# Editing an antibody interface against an SHSP domain

The target was an SHSP domain-containing protein from Acidobacteriota: MEQKKGTPASEAAASVERVTEPKATIKIEGQEFELDAALAQEDKTLKVVLQPHFASVENANITREVKEGKLTVTIVKRAQHKGAR

The starting binder was an antibody Fv: VH: QVQLVQSGAEVKKPGASVKVSCRASGYIFKGFYMSWVRQAPGQGLEWMGWIRISNGETDYSQKLQGRVTMTTDTSTNTVYMELRTLQSDDTAVYYCARDYPIYYGSGRTLIIAVWGQGTTVTVSS VL: DVVMTQSPLSLPVTLGQPASISCRSSQSLLHSNGNNFLNWFQQGPGQSPRRLIYKASNRYSGVPDRFSGSGSGTDFTLKISRVEAEDVGVYYCMQNLHDPHTFGGGTKVEIK

In silico complex, binder last:
């Protein structure tokens, strides 16, 4: 009763999601730079950092990919108030 | 929003030390750096150094190396700057400023975002 | 250390008129990614500094559009299109490409 049967997908997701590198790549508004990974792992923190520079981040789509322990965050702005999903 | 609140004014004699506190109120403390900048009366701004809040890593200006120590207390969201062996030309307003690095390849920049209200330190005989 | 040189040191202006402040660095602030790591701050009388411009030409949120930055490499300019009373104070450029980051000596803007 302790372990779920959907283990293969969960284990793959867990191994891919582990962030071990100290820096994350940020892609926003055609620009690319790195931040400390601690600032990039949660949307709320990342928005506090980026909002003064990129107001579009407030309502953006934020996606994360981890490859070989390195976090990449891609931020794509969307129309304001368009996305009642 | 984020506010940086510094400790009150201090009057010191030459040879003494001063320890200025900077408490971050509001959201997010551990992911940021804190820079310290001072301004002597009638003078411009002088960068003193920074501390990486998550791990205590520091980088000090060469001018102040050996006399300055920056520390953190993450349980109180507070950063401390201690300047030792004070002389009269250390009389200044001392500012903390929340900061974070942006990296471009092997290079690094810091972006000063929010400033504290300043702490006046007067060194006089 | 990178030396930042501002001119003029004092800039008396008439309300409603433009102002222009120059900043020159001893080393290029142009990064290989095409960005210039030059910032502008304003310090009003008795106040702590506040940010105005990052990466030479980008205004922070809340900064009025009468402020504009330009320049590249070693030569940079801050312009105020029409000076208002609240714009008095000392303006500093600061480079944040090279360690340690360093400030210019300041330009005092005052109403004449």
């Amino acid at each position: 009763m302790e372990q779920k049967k959907g283990t293969p997908a969960s284990e793959a997701a867990a191994s891919v999601e582990r962030v071990t590198e100290p820096k994350a790549t940020i892609k926003i508004e055609g620009q690319e730079f790195e931040l400390d990974a601690a600032l990039a792992q949660e949307d709320k923190t990342l928005k506090v950092v980026l909002q003064p520079h990129f107001a579009s981040v407030e309502n953006a789509n934020i996606t994360r990919e981890v490859k070989e322990g390195k976090l990449t965050v891609t931020i794509v702005k969307r129309a304001q108030h368009k996305g009642a999903r | 929003q984020v506010q940086l609140v510094q400790s009150g004014a201090e009057v010191k004699k030459p040879g003494a030390s001063v320890k200025v506190s900077c408490r971050a109120s509001g959201y997010i403390f551990k992911g940021f750096y804190m820079s310290w900048v001072r301004q002597a009366p009638g003078q411009g701004l002088e960068w003193m150094g920074w501390i990486r809040i998550s791990n205590g890593e520091t980088d000090y200006s060469q001018k102040l190396q050996g006399r300055v120590t920056m520390t953190t207390d993450t349980s109180t969201n507070t950063v401390y700057m201690e300047l030792r062996t004070l002389q009269s030309d250390d009389t200044a307003v001392y500012y903390c400023a929340r900061d974070y690095p942006i990296y471009y390849g092997s290079g690094r920049t810091l972006i000063i975002a929010v400033w504290g209200q300043g702490t006046t330190v007067t060194v006089s005989s | 250390d990178v030396v930042m040189t501002q001119s003029p040191l004092s800039l008396p202006v008439t309300l409603g008129q433009p102002a222009s402040i120059s900043c020159r660095s001893s080393q290029s602030l142009l990064h290989s990614n095409g960005n210039n790591f030059l910032n502008w701050f304003q310090q009003g009388p008795g106040q702590s500094p506040r940010r105005l411009i990052y990466k030479a030409s980008n205004r922070y949120s809340g900064v009025p559009d009468r402020f504009s930055g330009s320049g590249s490499g070693t030569d940079f300019t801050l312009k105020i299109s029409r000076v208002e009373a609240e714009d008095v104070g000392v303006y500093y450029c600061m480079q944040n490409l090279h360690d340690p980051h360093t400030f210019g000596g300041g330009t005092k803007v005052e109403i004449k």

The site combined strand residues, notably F33, E34, L35 and D36, with a helical surface bearing L39, T45, V49, P52 and H53. Binder residues are labelled heavy or light and numbered sequentially along each chain; unlabelled residues belong to the target.

All structures and effects described here were computed, and none was checked in the laboratory. Each mutant was built from, and compared with, the best design so far, called the incumbent.

## The strand and the light-chain flank

Mutant 1 combined heavy Y103->F, Y104->R and G105->S. Heavy Y103 had lain against K23, E34 and L35, hydrogen-bonding to D36 and the E34 backbone. Heavy Y104 had touched F33, while heavy G105 had no steady partner. The mutant ranked far worse. No reliable pose emerged, so contacts could not explain the loss.

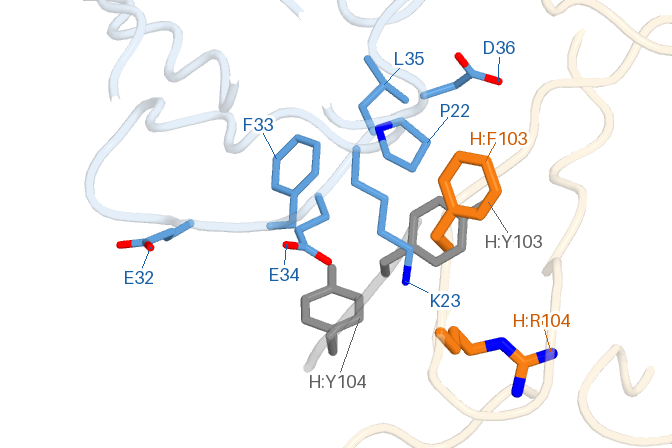
Heavy Y103->F and Y104->R near K23 and F33 to D36, with old side chains gray, new ones orange and target residues blue. These views use one predicted model apiece and draw its polar contacts as dashes; the text follows the consensus of the predictions, so the two can differ.

Mutant 2 carried heavy R52->K, at a salt bridge to D36, and light Y60->R, at a ring resting on P52 and H53. It was inferior by the score. The lysine only grazed D36, the new arginine kept just P52, and light R51 lost its P52 contact. Either edit could have been responsible.

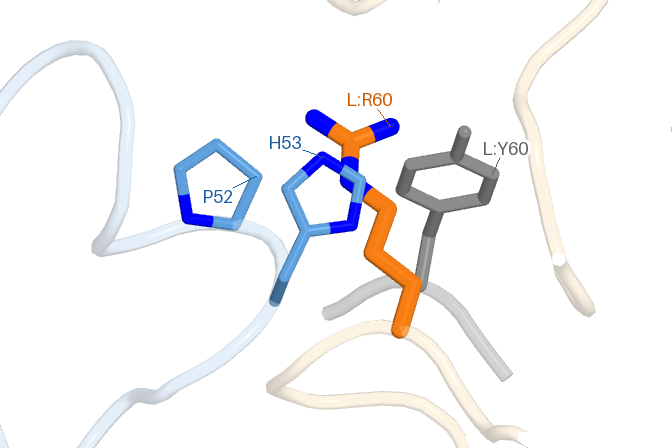
Light Y60->R beside P52 and H53.

Mutant 3 joined light Y60->R to heavy Y104->F and I111->D, where the old heavy residues had touched F33 and H53, respectively. The result was a predicted loss. Phenylalanine retained F33 and aspartate hydrogen-bonded to H53, but light R60 had no steady contact and light R51 again left P52. Removing the light-chain tyrosine was a plausible cause.

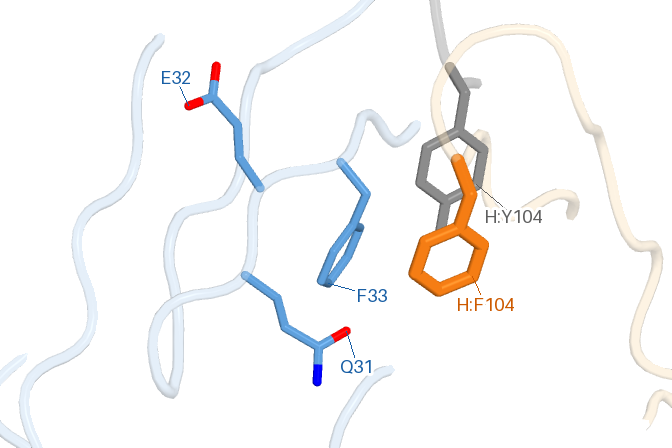
Heavy Y104->F beside Q31, E32 and F33.

In mutant 4, light Y60->D replaced the same ring, heavy Y27->G altered a noncontacting residue, and heavy P101->R replaced a proline that brushed E34, L35 and D36. It ranked worse. Heavy G27 stayed out of contact, heavy R101 remained peripheral, and heavy Y100 gained L39. Light D60 scarcely reached P52 and light R51 lost it, again suggesting that packing on this flank mattered.

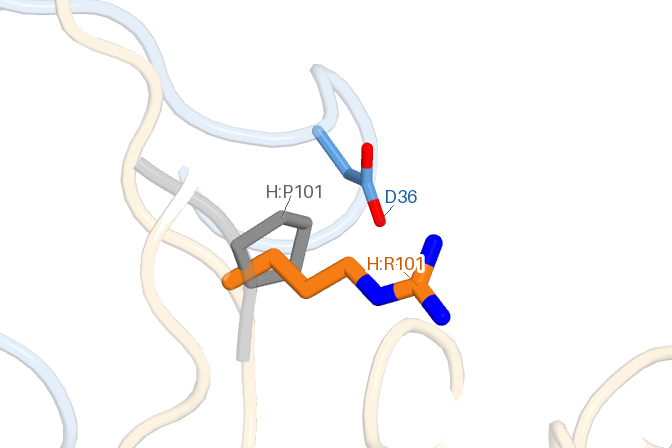
Heavy P101->R near D36.

## The helical surface and its rim

Mutant 5 paired heavy K30->N, at a lysine without a steady partner, with heavy P101->Y at that peripheral proline. It ranked better and became the incumbent. Heavy N30 skimmed A38 and L39, and heavy Y101 skimmed E34 and L35. Heavy Y100 gained packing against L39, while heavy Y103 lost its bond to D36. With such faint contacts at the edited positions, the benefit may have been indirect.

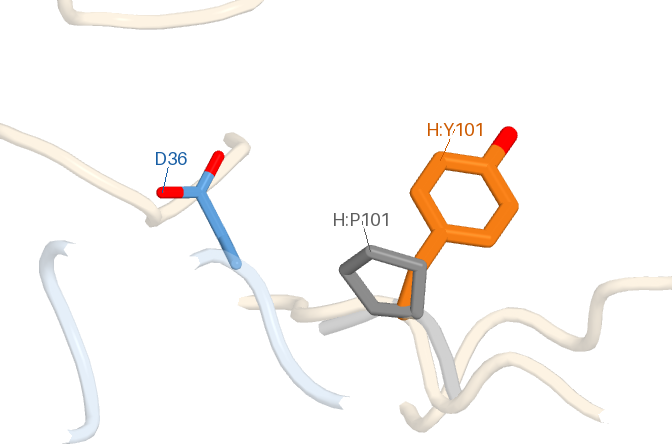
Heavy P101->Y near D36.

Mutant 6 contained heavy F32->Y and Y101->K with light S61->G. Heavy F32 had covered L39, T45 and V49, heavy Y101 had skimmed the strand, and light S61 had bonded to the backbones of Q51 and P52. A large predicted loss followed. Heavy Y32 lost T45, light G61 lost the Q51 bond, and heavy K101 stayed peripheral. The added hydroxyl may have suited the largely nonpolar patch poorly.

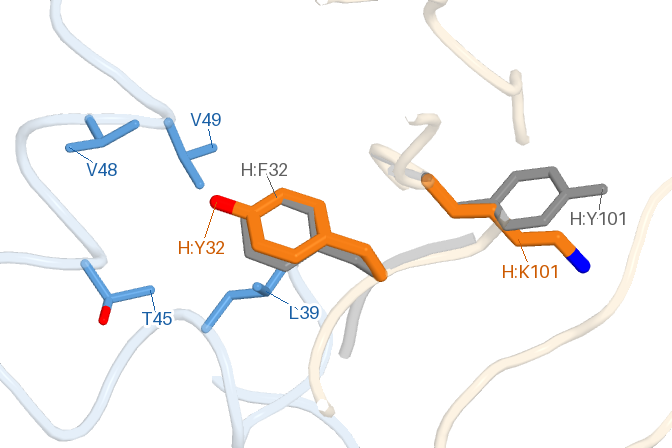
Heavy F32->Y and Y101->K, shown with L39, T45, V48 and V49.

Mutant 7 made heavy Y100->L and light Y60->W. The heavy tyrosine had contacted L35, L39 and V49 and bonded to H53 and the V49 backbone; the light one had covered P52 and H53. The pair was expected to hurt greatly. The complex could not be modelled confidently, leaving the cause unresolved.

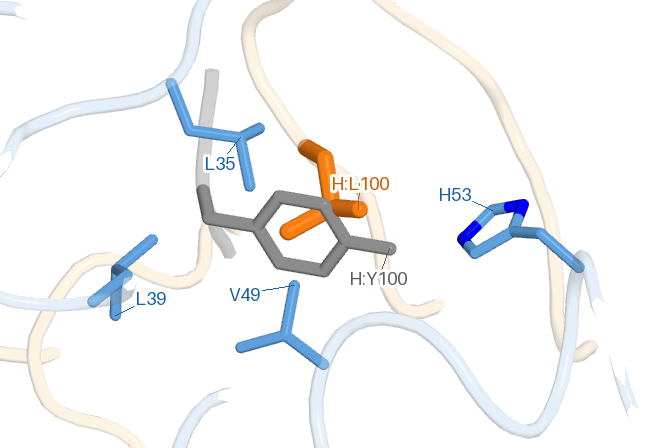
Heavy Y100->L among L35, L39, V49 and H53.

Mutant 8 introduced heavy F32->L, heavy Y103->L and light Y54->F. The old rings had met, respectively, the L39 patch, the strand around E34, and H53, whose backbone also bonded to light Y54. It was far inferior by the score. Its placement was uncertain, and no single edit could be blamed.

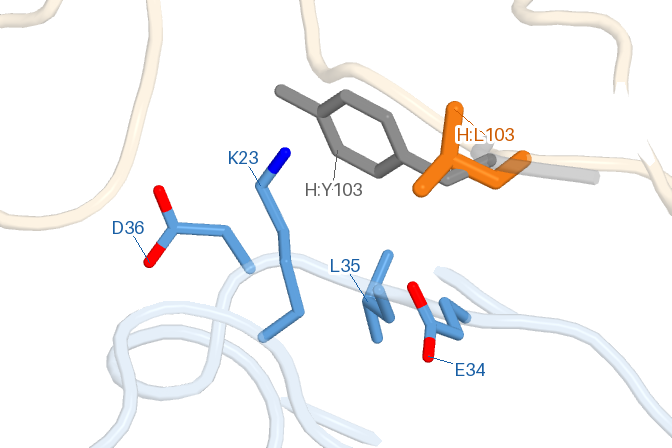
Heavy Y103->L beside K23, E34, L35 and D36.

Mutant 9 combined heavy G31->W, at a glycine grazing D36, A38 and L39, with light Y54->V and S61->I, at residues bonded to the backbone from Q51 to H53. It ranked worse. Tryptophan reached A38, E42 and T45, but valine hardly met H53, isoleucine touched P52 without the serine's hydrogen bonds, and light R51 left P52. The light-chain losses probably outweighed the added packing.

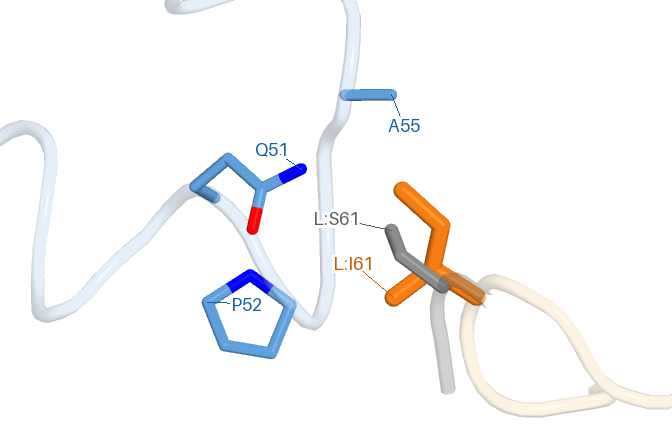
Light S61->I beside Q51, P52 and A55.

Mutant 10 revisited the rings on the L39 patch, the strand and H53 through heavy F32->P, heavy Y103->S and light Y54->R. The predicted loss was large, and no dependable pose was found. Removing three aromatic contacts together may have cost too much packing.

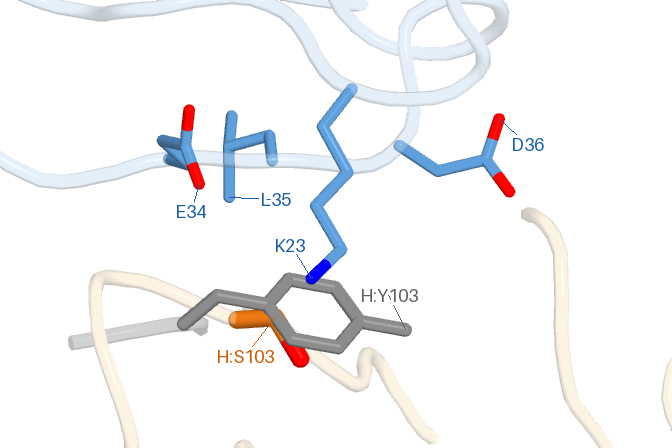
Heavy Y103->S near K23 and E34 to D36, with the mutant laid onto the incumbent's pose.

## The heavy CDR3 loop and the surroundings of H53

Mutant 11 carried heavy N30->I and I111->N. The former residue had brushed A38 and L39, the latter H53. Its rank was essentially unchanged, and the incumbent stayed. Neither replacement held a steady contact; heavy Y103 regained its D36 bond, while light K55 lost one to Q31. The faint original contacts apparently contributed little.

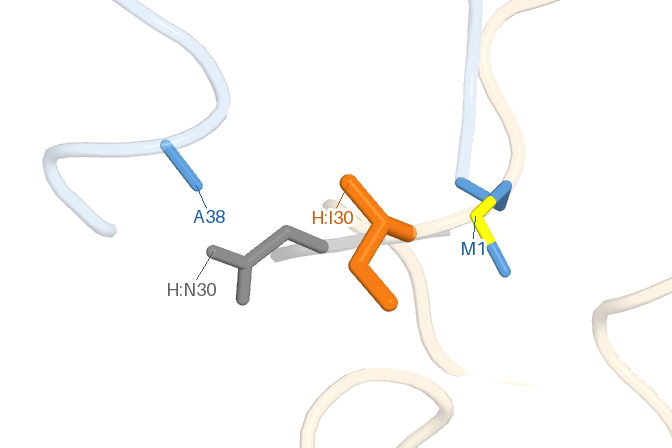
Heavy N30->I near M1 and A38.

Mutant 12 placed heavy Y100->R at the ring contacting L35, L39, V49 and H53, heavy G105->Y at a noncontacting position, and light S61->G at the partner of Q51 and P52. It ranked far worse. Although no trustworthy pose was available, the cost of placing a charge among nonpolar residues offered one explanation.

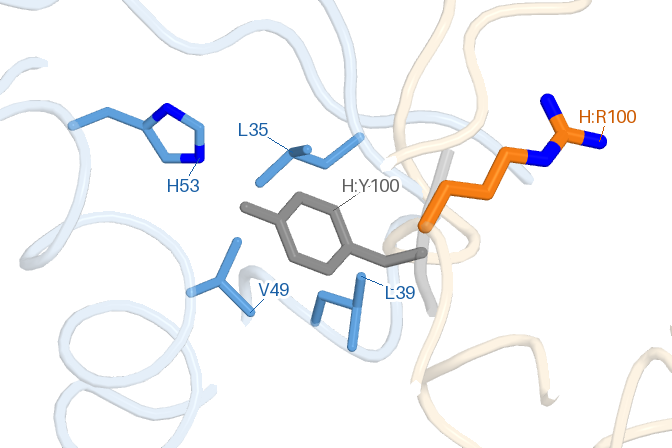
Heavy Y100->R among L35, L39, V49 and H53, with the mutant laid onto the incumbent's pose.

Mutant 13 comprised heavy Y104->W, I111->E and I112->L. The old residues had, in order, rested on F33, grazed H53 and made no steady contact. It was superior by the score and became the incumbent. Tryptophan kept F33, glutamate hydrogen-bonded to H53, and leucine remained out of contact. Heavy I102 gained L35 and H53, and light S61 settled against Q51. Meanwhile, heavy Y100 and light Y54 lost their bonds to H53, and light K55 its bond to Q31. Repacking around a new partner for H53 may have helped, although a similar bond had not rescued mutant 3.

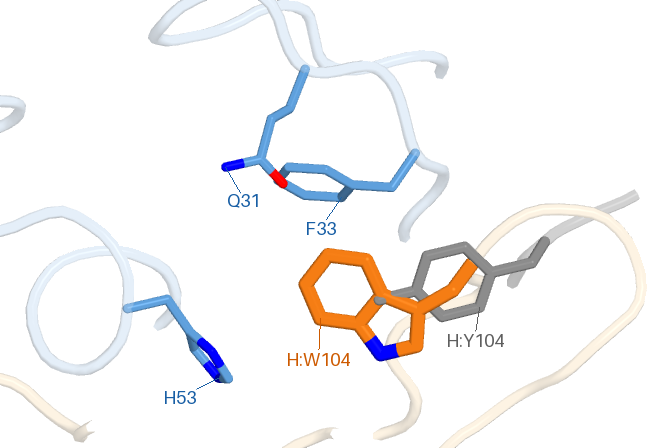
Heavy Y104->W beside Q31, F33 and H53.

Mutant 14 made heavy R52->T at the D36 salt bridge, heavy Y100->R at the contact with L39 and V49, and light S61->R at the contact with Q51 and P52. These edits were expected to hurt severely. The pose was unreliable, but a lost charge pair and an arginine facing nonpolar surface were both plausible liabilities.

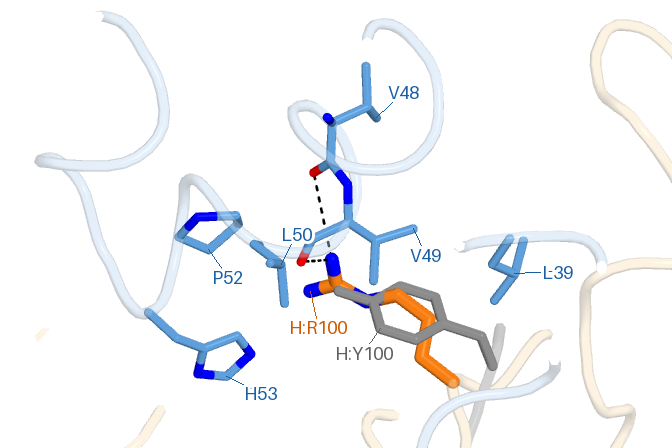
Heavy Y100->R near L39, V49, P52 and H53.

Mutant 15 combined heavy Y100->M, heavy Y103->N and light S61->N. The old residues had lain against L39 and V49, K23 and E34, and Q51 and P52, respectively. It scored about level and was not carried forward. Methionine covered L35, L39 and V49, and the asparagines preserved the backbone-to-backbone bonds with E34 and P52. Among other shifts, heavy Y101 picked up K23 and E34, and heavy F29 took over T45 from heavy F32. Neither tyrosine seemed indispensable when nonpolar packing and backbone pairing survived.

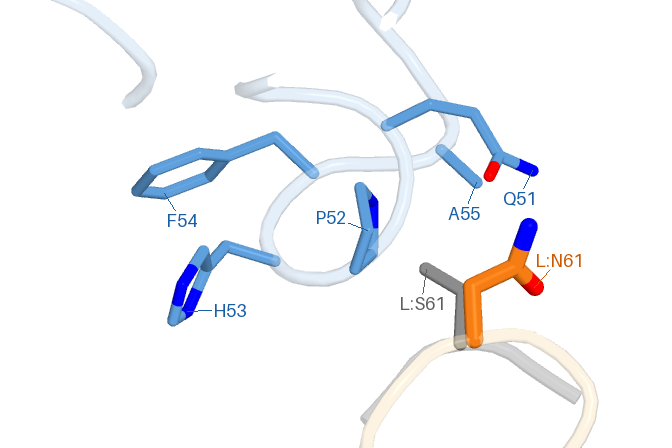
Light S61->N beside the stretch from Q51 to A55.

Mutant 16 introduced heavy Y101->A, light Y54->L and light H101->L. The first residue had only brushed L35, the second had leaned on H53, and the third had no steady partner. A predicted gain made this the incumbent. Alanine remained peripheral and light L101 stayed out of contact, but light L54 met both P52 and H53. Light K55 now touched and hydrogen-bonded to H53, and heavy W104 reached F54. In exchange, light R51 lost P52, light Y60 lost H53, and light S61 lost its Q51 bond. Smaller side chains may have let their neighbours fit more closely.

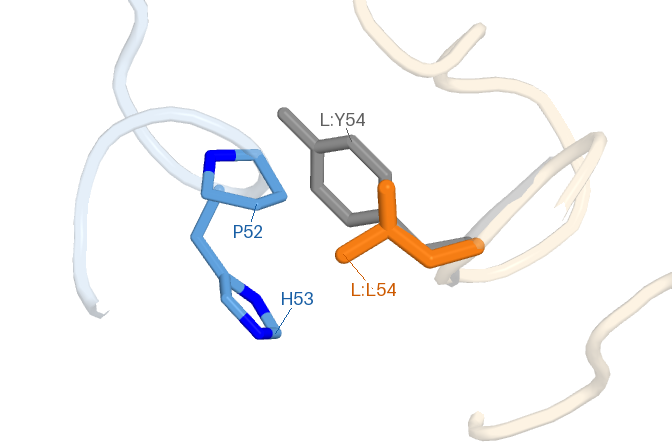
Light Y54->L beside P52 and H53, with the earlier binder laid onto the mutant's pose.

Mutant 17 carried heavy R52->K, Y100->D and I102->V. The arginine had paired with D36, the tyrosine had covered L39 and V49, and the isoleucine had touched F33, L35 and H53. It ranked far worse. Lysine kept the salt bridge and heavy Y103 regained L35, but valine lost H53 and aspartate only grazed V49. As in mutants 12 and 14, a charge at heavy position 100 was the likeliest liability.

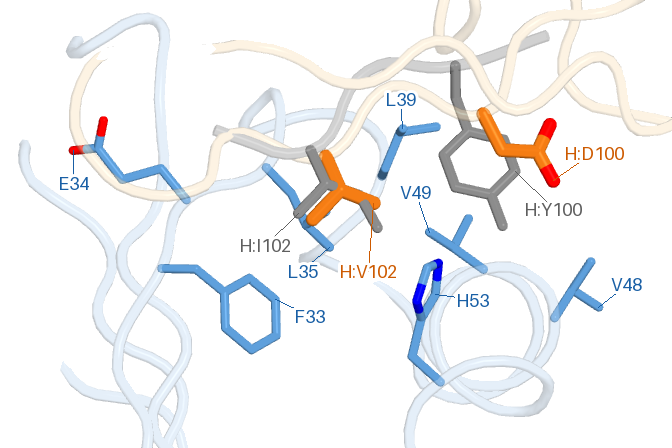
Heavy I102->V and Y100->D among F33, L35, L39, V49 and H53.

## What the site wants from a binder

Mutant 16 was the best design overall, ranking far better than the start with a confidently predicted interface. It differed from the start by heavy K30->N, P101->A, Y104->W, I111->E and I112->L, and by light Y54->L and H101->L.

Its sequence was: VH: QVQLVQSGAEVKKPGASVKVSCRASGYIFNGFYMSWVRQAPGQGLEWMGWIRISNGETDYSQKLQGRVTMTTDTSTNTVYMELRTLQSDDTAVYYCARDYAIYWGSGRTLELAVWGQGTTVTVSS VL: DVVMTQSPLSLPVTLGQPASISCRSSQSLLHSNGNNFLNWFQQGPGQSPRRLILKASNRYSGVPDRFSGSGSGTDFTLKISRVEAEDVGVYYCMQNLHDPLTFGGGTKVEIK

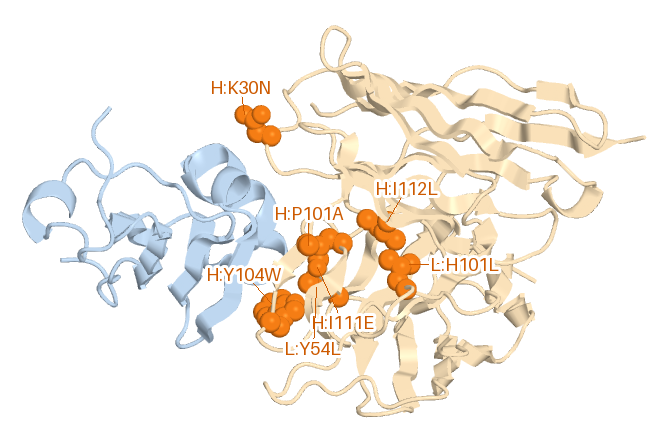
The final complex, with the target pale blue, the binder pale orange and side chains that differ from the start as orange spheres.

The predictions favored a nonpolar core, with heavy F32 and Y100 over L39 and V49, heavy I102 against F33, L35 and H53, and a large aromatic at heavy 104 against F33 and F54. Methionine was tolerated at heavy 100 in one combination. Along the strand, they favored a positive side chain at heavy 52 for D36 and backbone pairing between heavy 103 and E34. Around P52 and H53, they favored packing from light L54 and Y60, with hydrogen bonds to H53 from heavy E111 and light K55.

They disfavored combinations that put a charge at heavy 100 or replaced heavy F32 or light Y60. Because every mutant carried several edits, these preferences remained inferences from recurring patterns.